The target is a GYD domain-containing protein from a Verrucomicrobiota bacterium: MPTFIMLTKIAPSFTRELLTVEELGREIGVRVRAHCPSVKWTAHYAILGPYDFMDIFEAKDQAEASEVALITSTVGGATTETWGGLPYEKFVEVAKDAAKP

The starting binder is a nanobody, numbered sequentially along its chain: QVQLVESGGGLVQAGGSLRLSCAASGSISSNFLRGWYRQAPGKQRELVAVISDTGDSAYADSVEGRSTISSDNAKNTVYLQLSSLKPEDTAVYYCNAQPALGFFGFDNNDYWGQGTQVTVSS

Structure prediction before any mutation:
């Protein structure tokens, strides 16, 4: 399944209190499991910089990944940026093929 | 360490009802979701219902309107009420506890029961 990297910025109106973050995570988790059944969540980090969280997940396709992002932004009062990801070992395979005459 | 024990499965006629119970041994973090999954013969395991520590719940489309998930936190037990049962609801039902998001939810901290058989006769 394709890999996606989602960066999340919590809205300024929300404090970064632990309770608020944990409540949002529970609600997002409930909805993702019900609506996005193929999703496999592989990483969840609080990060330093312009975004507050980074998540890595596998999804069936771009439509399912888009639904994850919409749930996150709707529930979290948040903005998201989602990237397609290619695992490094698969990237090496593609790069070797592209180097063939 | 948490152990989950299901009960309440069995044989029931179509149109009937069952209540499944999932008791947990030990403390489960409030960041965990409790859920019910099922696996019919020859099919992949699928979500039935999920509930958070604060009562947020969601249901698979196939059982929405015919099922209710609830919790009794004092007894550390989660329930699944199934009604208007159909033969296609025949499956092994598993209860589960897993972290709500990412890092805690993938490999190391998922808890599963052994499963309870539900058989719906036509």
């Amino acid at each position: 399944m394709p890999t996606f990297i989602m960066l999340t910025k919590i809205a300024p109106s929300f404090t970064r209190e632990l309770l608020t973050v944990e409540e949002l995570g529970r609600e997002i988790g409930v909805r993702v499991r019900a609506h996005c059944p193929s999703v496999k969540w592989t990483a969840h980090y609080a990060i330093l910089g312009p975004y507050d969280f980074m998540d890595i997940f596998e999804a069936k396709d771009q439509a399912e990944a888009s639904e994850v992002a919409l749930i996150t932004s709707t529930v979290g009062g948040a903005t998201t940026e989602t990237w397609g990801g290619l695992p490094y070992e698969k990237f090496v395979e593609v790069a070797k093929d592209a180097a063939k005459p | 360490q948490v152990q989950l024990v299901e009960s309440g499965g069995g044989l029931v006629q179509a149109g009937g009802s069952l209540r499944l119970s999932c008791a947990a041994s030990g403390s489960i973090s409030s960041n965990f979701l409790r859920g019910w999954y099922r696996q019919a013969p020859g099919k992949q395991r699928e979500l039935v219902a999920v509930i958070s520590d604060t009562g947020d719940s969601a249901y698979a489309d196939s059982v929405e309107g015919r099922s209710t998930i609830s919790s009794d936190n004092a007894k550390n037990t989660v329930y699944l009420q199934l009604s208007s049962l159909k033969p296609e609801d025949t499956a092994v039902y598993y209860c589960n506890a897993q972290p709500a998001l990412g890092f805690f939810g993938f490999d190391n901290n998922d808890y599963w029961g052994q499963g309870t058989q539900v058989t719906v006769s036509s």

All structures and binding outcomes here are computed, and none is measured.

The likely effect of Q98V+P99K+L101E is that binding gets stronger than in the starting nanobody. In the binder's CDR3, V98 still rests against target R33 but lacks the glutamine's hydrogen bond, and K99 loses the proline's backbone bond to that arginine. Where L101 packed against target G25, W41 and H44, E101 makes a backbone hydrogen bond to H44. The pose shifts, bringing binder F103 against target V21 and F53. This hydrophobic contact may outweigh the losses, although no single mutation can be credited. The mutant becomes the baseline.

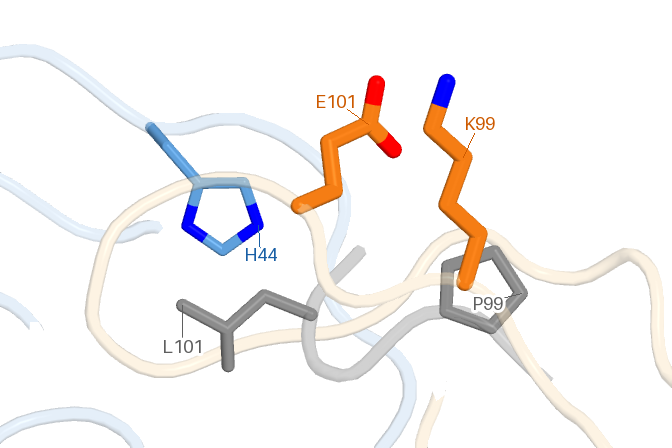
L101E and P99K with target H44, the old binder overlaid on the new pose; old side chains are gray, new ones orange and target residues blue. Throughout, dashed lines are the polar contacts of just the one model drawn; the text goes by what most predictions agree on, which may be fewer bonds.

V50W+D56L yields a nanobody predicted to bind more loosely than the baseline. In CDR2, W50 keeps the valine's contact with target V30 and also reaches R33. L56 removes a negative charge beside target E27 and lies against E23 instead. However, binder N31 loses its hydrogen bond to target R26, and binder A58 leaves target V30, suggesting that the added bulk disturbs the fit along this helix.

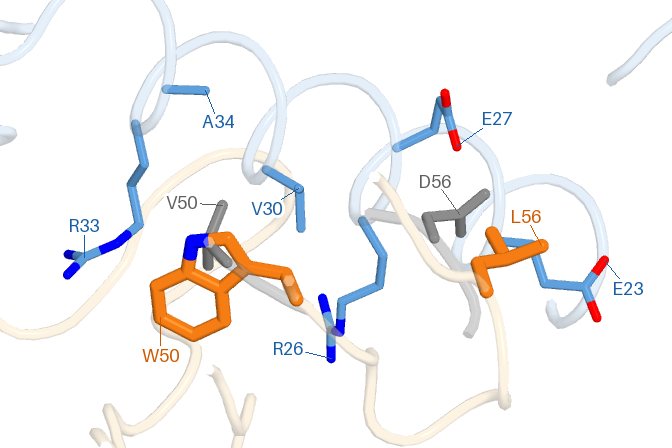
V50W and D56L with target E23, R26, E27, V30, R33 and A34.

The predicted effect of G105R on binding is negative. The CDR3 glycine only grazes target W41 and H44, whereas the arginine packs against H44, as binder F103 now does too. These added contacts do not explain the decline; the loop may need the flexibility of glycine.

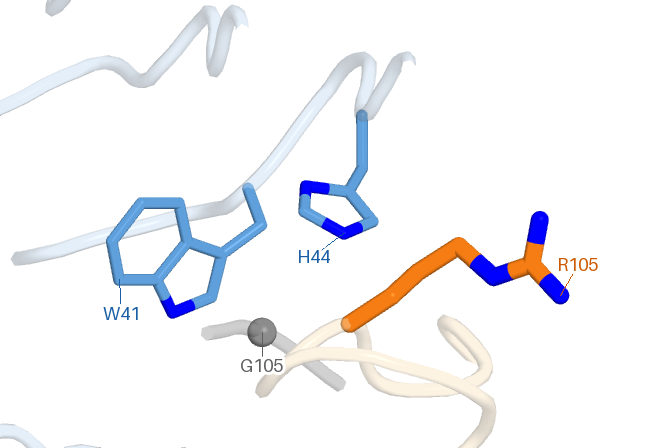
G105R with target W41 and H44.

D53N+F106Q is expected to weaken binding. In CDR2, N53 replaces a salt bridge to target R26 with a hydrogen bond. In CDR3, Q106 hydrogen-bonds to target R33 but gives up the ring's packing against G29 and W41. Either the lost charge pairing or the lost aromatic surface could be responsible.

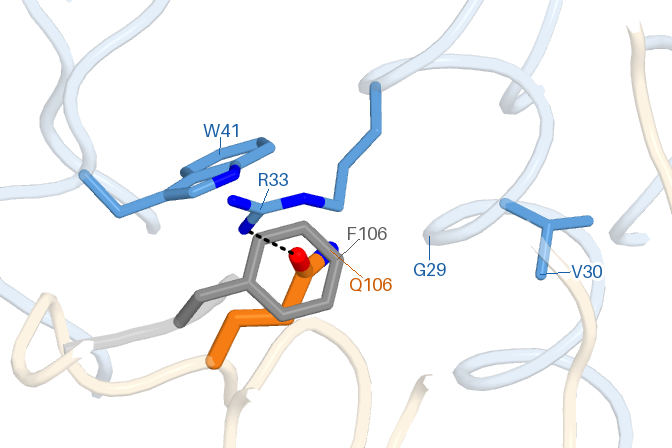
F106Q with target G29, V30, R33 and W41.

With V50L+N96S+F106I, the nanobody is predicted to be a far looser binder than the baseline. Beforehand, binder V50 contacts target V30, binder N96 sits at the edge of target R33, and binder F106 covers target G29, R33 and W41. The mutant cannot be placed reliably on the target, so its contacts offer no explanation.

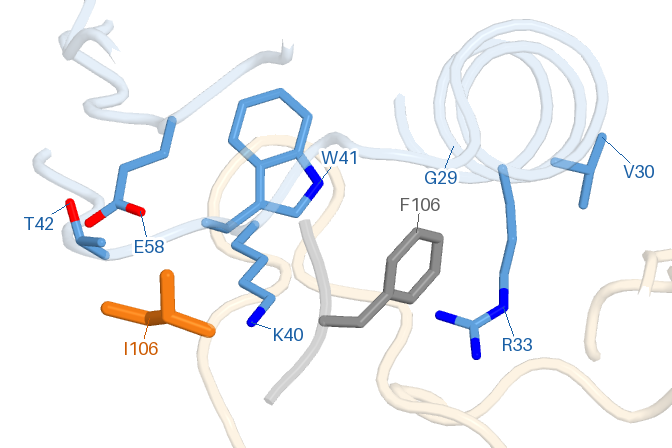
F106I overlaid on the baseline pose, with target residues including G29, V30, R33 and W41.

The computed effect of L33W+D56W+S57K on binding is negative. In CDR1, W33 turns marginal contacts into packing along target R26, G29, V30 and R33. In CDR2, W56 replaces the acid near target E27, spreads across the same helix and hydrogen-bonds to the E23 backbone, while binder position 57 stays peripheral. Binder N31 again loses its bond to target R26, which may matter more than the extra surface covered.

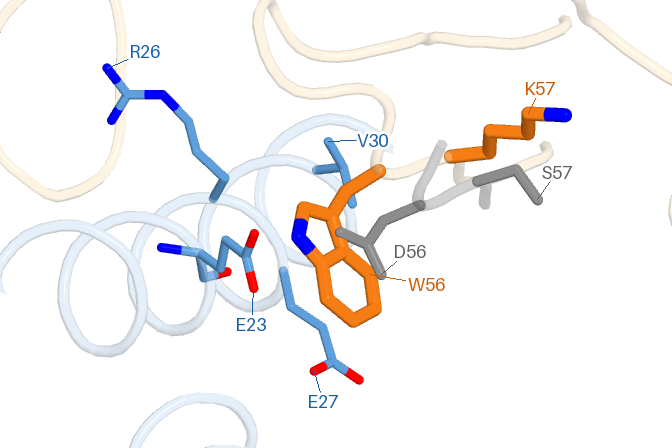
D56W and S57K with target E23, R26, E27 and V30.

The predicted result of G102T is weaker binding. This CDR3 position only brushes target H44 as glycine, and E22 and H44 as threonine, while binder F104 gains contact with target T72. The contacts reveal no clear penalty, but a branched side chain may restrict the loop's backbone.

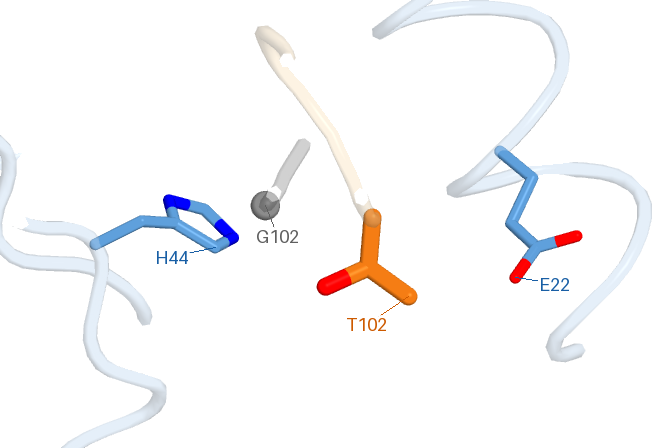
G102T with target E22 and H44.

Y59T gives a mutant modelled as a looser binder than the baseline. The CDR2 tyrosine lightly touches target A34 and H35, and the shorter threonine makes no lasting contact. So little interface is lost that the ring may instead serve to support the nanobody's own structure.

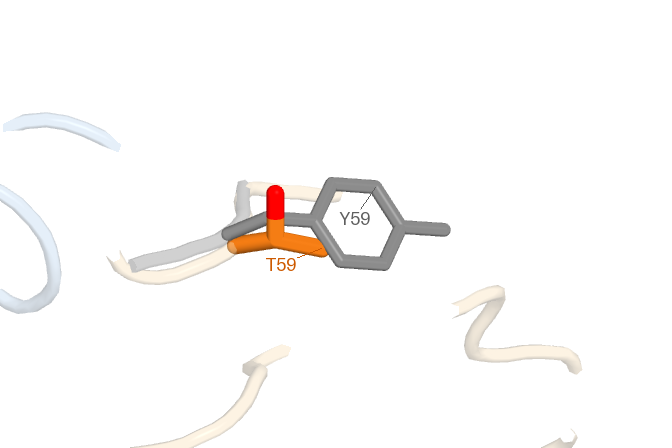
Y59T, with no target residue near enough to draw.

The expected effect of Y59M+D110T on binding is negative. M59 keeps the tyrosine's faint contact with target A34 and H35, but T110 in CDR3 loses the aspartate's salt bridge to target R33. Binder V98 also leaves that arginine as framework L47 meets it. The broken charge pair is a plausible cause, though removing the tyrosine may contribute.

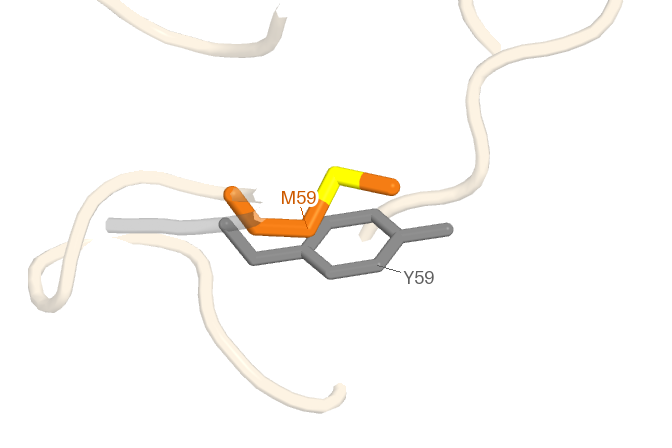
Y59M, with no target residue near enough to draw.

Binding is predicted to get weaker with F103Y+F106S. In CDR3, Y103 moves from target V21 and F53 to G25, I28, W41, H44 and D55. S106 keeps none of the phenylalanine's packing against target G29, R33 and W41, and binder V98 and D110 also lose hold of target R33. The relocated tyrosine apparently does not compensate for these losses.

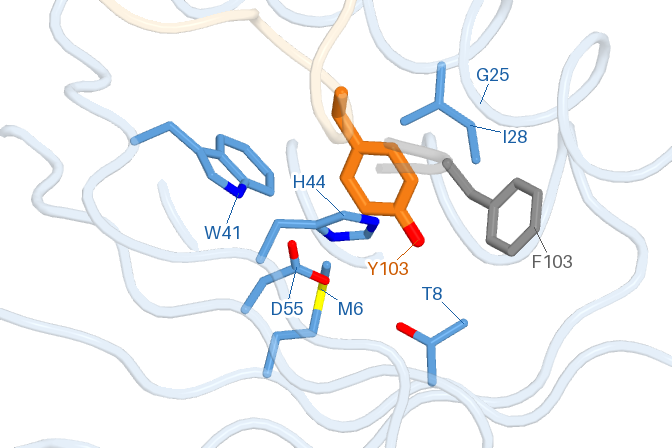
F103Y, the old binder overlaid on the new pose, with target M6, T8, G25, I28, W41, H44 and D55.

F106Y produces a nanobody predicted to bind more tightly than the baseline. The tyrosine retains packing against target R33 and W41 and gives up G29. Binder F104 gains target T72, but that also happens with G102T, so the contacts do not readily explain the gain. A ring with a polar tip may suit a site shared by arginine and tryptophan. F106Y joins the baseline.

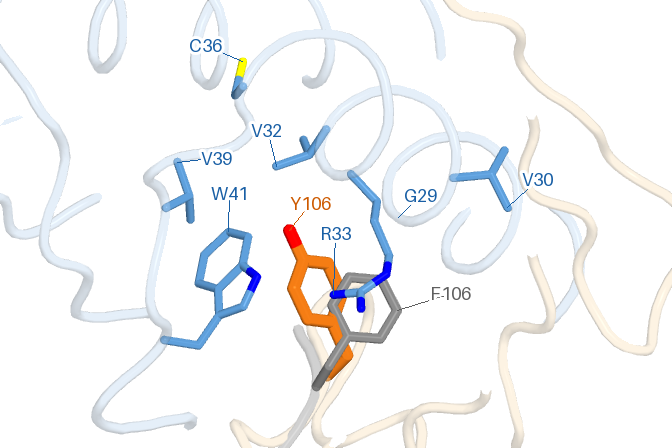
F106Y with target residues including G29, R33, V39 and W41.

The predicted effect of N96P+D110S on binding is strongly negative. In the baseline, both CDR3 residues hold target R33, N96 through a hydrogen bond and D110 through a salt bridge. No dependable pose emerges for the mutant. Proline lacks the amide and serine the charge for those interactions, and proline may also distort the base of the loop.

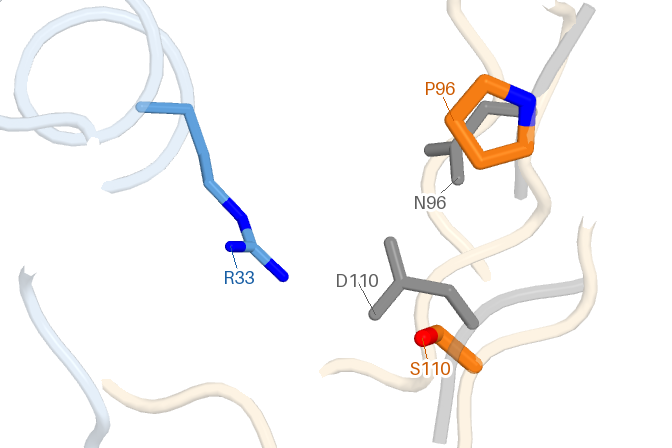
N96P and D110S with target R33.

The expected consequence of N31Q+S52D is much weaker binding. Binder N31 in CDR1 hydrogen-bonds to target R26, and binder S52 in CDR2 lies against the same arginine. The mutant's placement is too uncertain to assign contacts. An acid beside arginine might seem favorable, but this site may have little room for longer side chains or another charge next to binder D53.

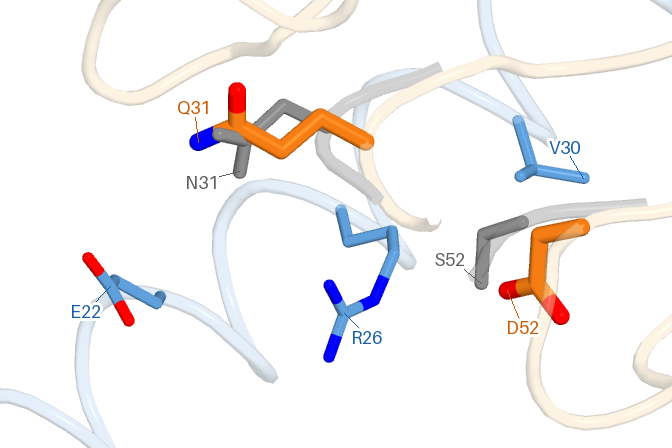
S52D and N31Q with target E22, R26 and V30.

With T54Y+F104V, the nanobody is computed to be a tighter binder than the baseline. In CDR2, Y54 keeps the threonine's contacts with target E23 and R26 and adds packing and a hydrogen bond to E22. In CDR3, the smaller V104 retains target I28, W41 and D55 but releases M6, G25 and T72, while binder F103 gains target T8. The benefit could come from the tyrosine's reach, from extra room for F103, or from both. The two mutations are carried forward.

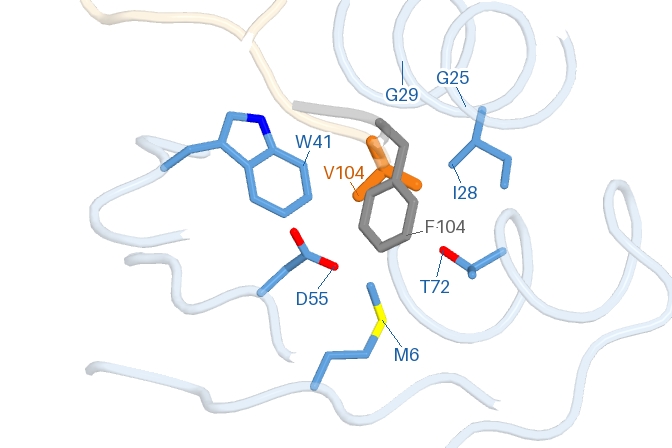
F104V with target M6, G25, I28, G29, W41, D55 and T72.

The modelled effect of Y54S+D56A+F103R on binding is strongly negative. S54 loses target E22 and E23 and scarcely reaches R26. A56 removes a charge near target E23 and E27 and contacts E27 and V30. Binder F103 fills a largely hydrophobic pocket of target T8, I10, V21, L24, G25, I28 and F53, whereas R103 stays outside, skimming target H44. Losing both aromatic anchors probably overwhelms any relief from repulsion.

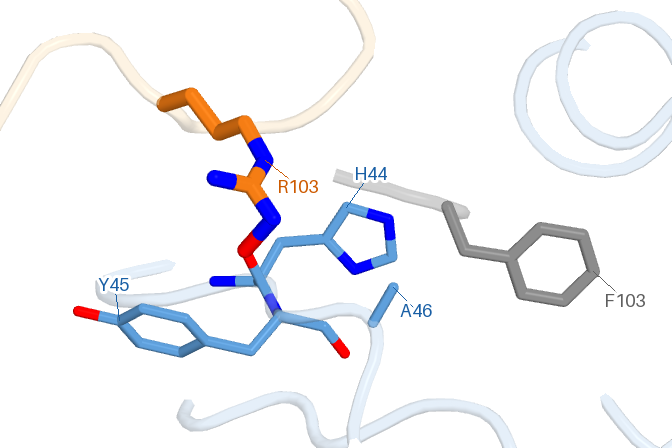
F103R, the old binder overlaid on the new pose, with target H44, Y45 and A46.

D56A+F103R is predicted to weaken binding. A56 stays against target E27, R103 retains only target V21 and F53 from the pocket, and binder N96 loses its bond to target R33. A charged group is probably a poor match for that nonpolar site. This mutant differs from the previous one only in keeping Y54, so its smaller decline supports a role for the tyrosine.

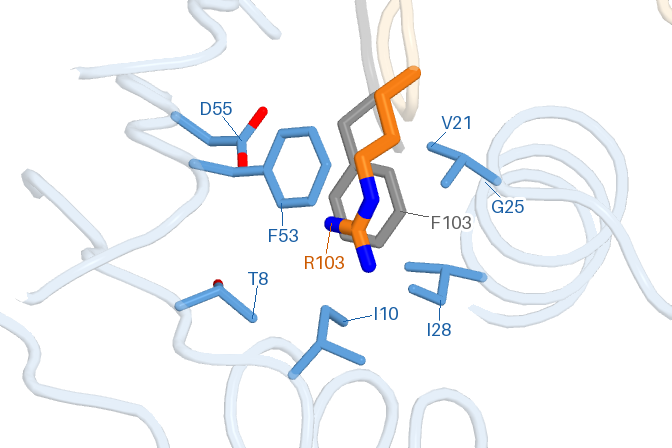
F103R with target T8, I10, V21, G25, I28, F53 and D55.

E101L gives a nanobody predicted to bind about as tightly as the baseline. Restoring the original CDR3 leucine reduces the backbone hydrogen bond with target H44 to a glancing contact, while binder N108 gains packing against target K40. The glutamate appears dispensable in this setting, but the baseline keeps it.

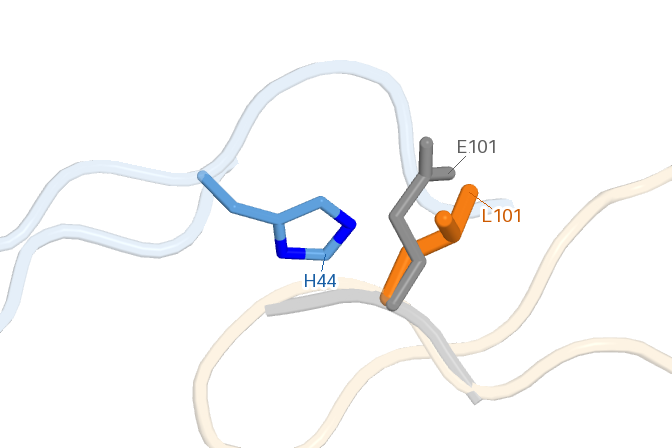
E101L with target H44.

The computed effect of D56A+E101L on binding is roughly neutral, and the baseline stands. L101 behaves as it does alone, and A56 keeps contact with target E27 while removing the charge near E23 and E27. That repulsion therefore seems to cost little, which also points to F103R as the main liability in D56A+F103R.

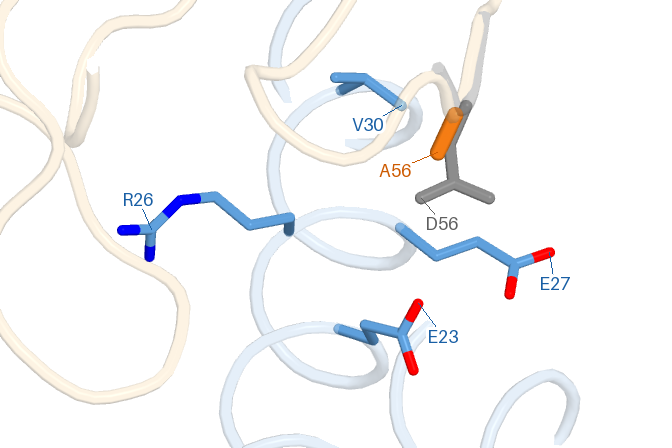
D56A with target E23, R26, E27 and V30.

The predicted result of F103D is much weaker binding. Unlike the phenylalanine, the aspartate makes no stable contact with the target's hydrophobic pocket. Binder N96 also loses its bond to target R33, and binder A58 leaves target R31. This single mutation isolates the importance of F103, probably because a short, charged side chain can neither fill the pocket nor tolerate burial.

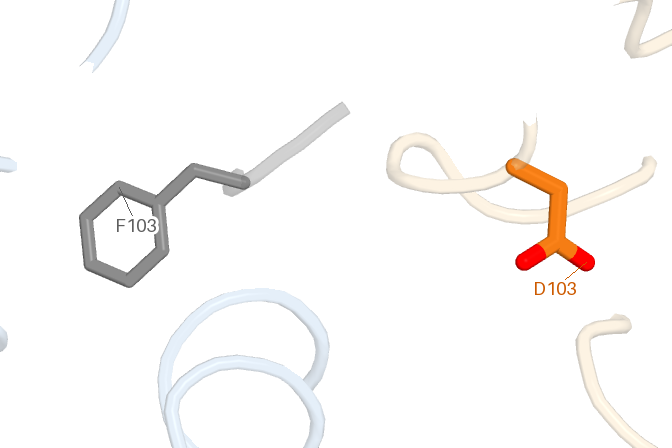
F103D, the old binder overlaid on the new pose, with no target residue near enough to draw.

The best design overall carries T54Y+Q98V+P99K+L101E+F104V+F106Y, has a confidently modelled interface, and is predicted to bind far better than the starting nanobody: QVQLVESGGGLVQAGGSLRLSCAASGSISSNFLRGWYRQAPGKQRELVAVISDYGDSAYADSVEGRSTISSDNAKNTVYLQLSSLKPEDTAVYYCNAVKAEGFVGYDNNDYWGQGTQVTVSS

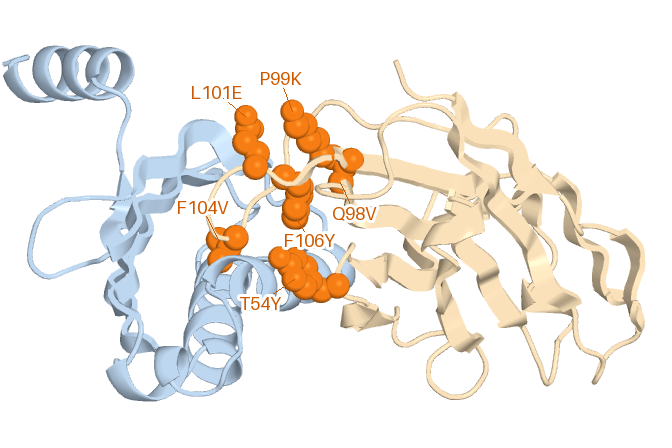
The final complex, with the target pale blue, the binder pale orange and side chains that differ from the start as orange spheres.

The predictions favor a binder that combines a hydrophobic CDR3 anchor with polar partners for the arginines of the target helix. Phenylalanine at binder position 103 fills the pocket around target V21, I28 and F53, and tyrosine does better than phenylalanine at position 106, against target R33 and W41. Binder Y54, which reaches target E22, and the compact hydrophobic V104 are favored as a pair. Target R26 is met by binder N31, a small S52 and an acidic D53, and target R33 by binder Y37, N96 and an acidic D110, although support for these polar residues comes only from modelled contacts and combined mutations.

Binder positions 56 and 101 are more permissive, accepting alanine and leucine respectively with little predicted change. The predictions disfavor charge at position 103, larger residues in place of G102 or G105, replacement of Y59, and combinations that remove the ring at 106 or the partners of either target arginine. Combinations that add tryptophan along the helix also fare worse, so covering more of this target does not by itself improve predicted binding.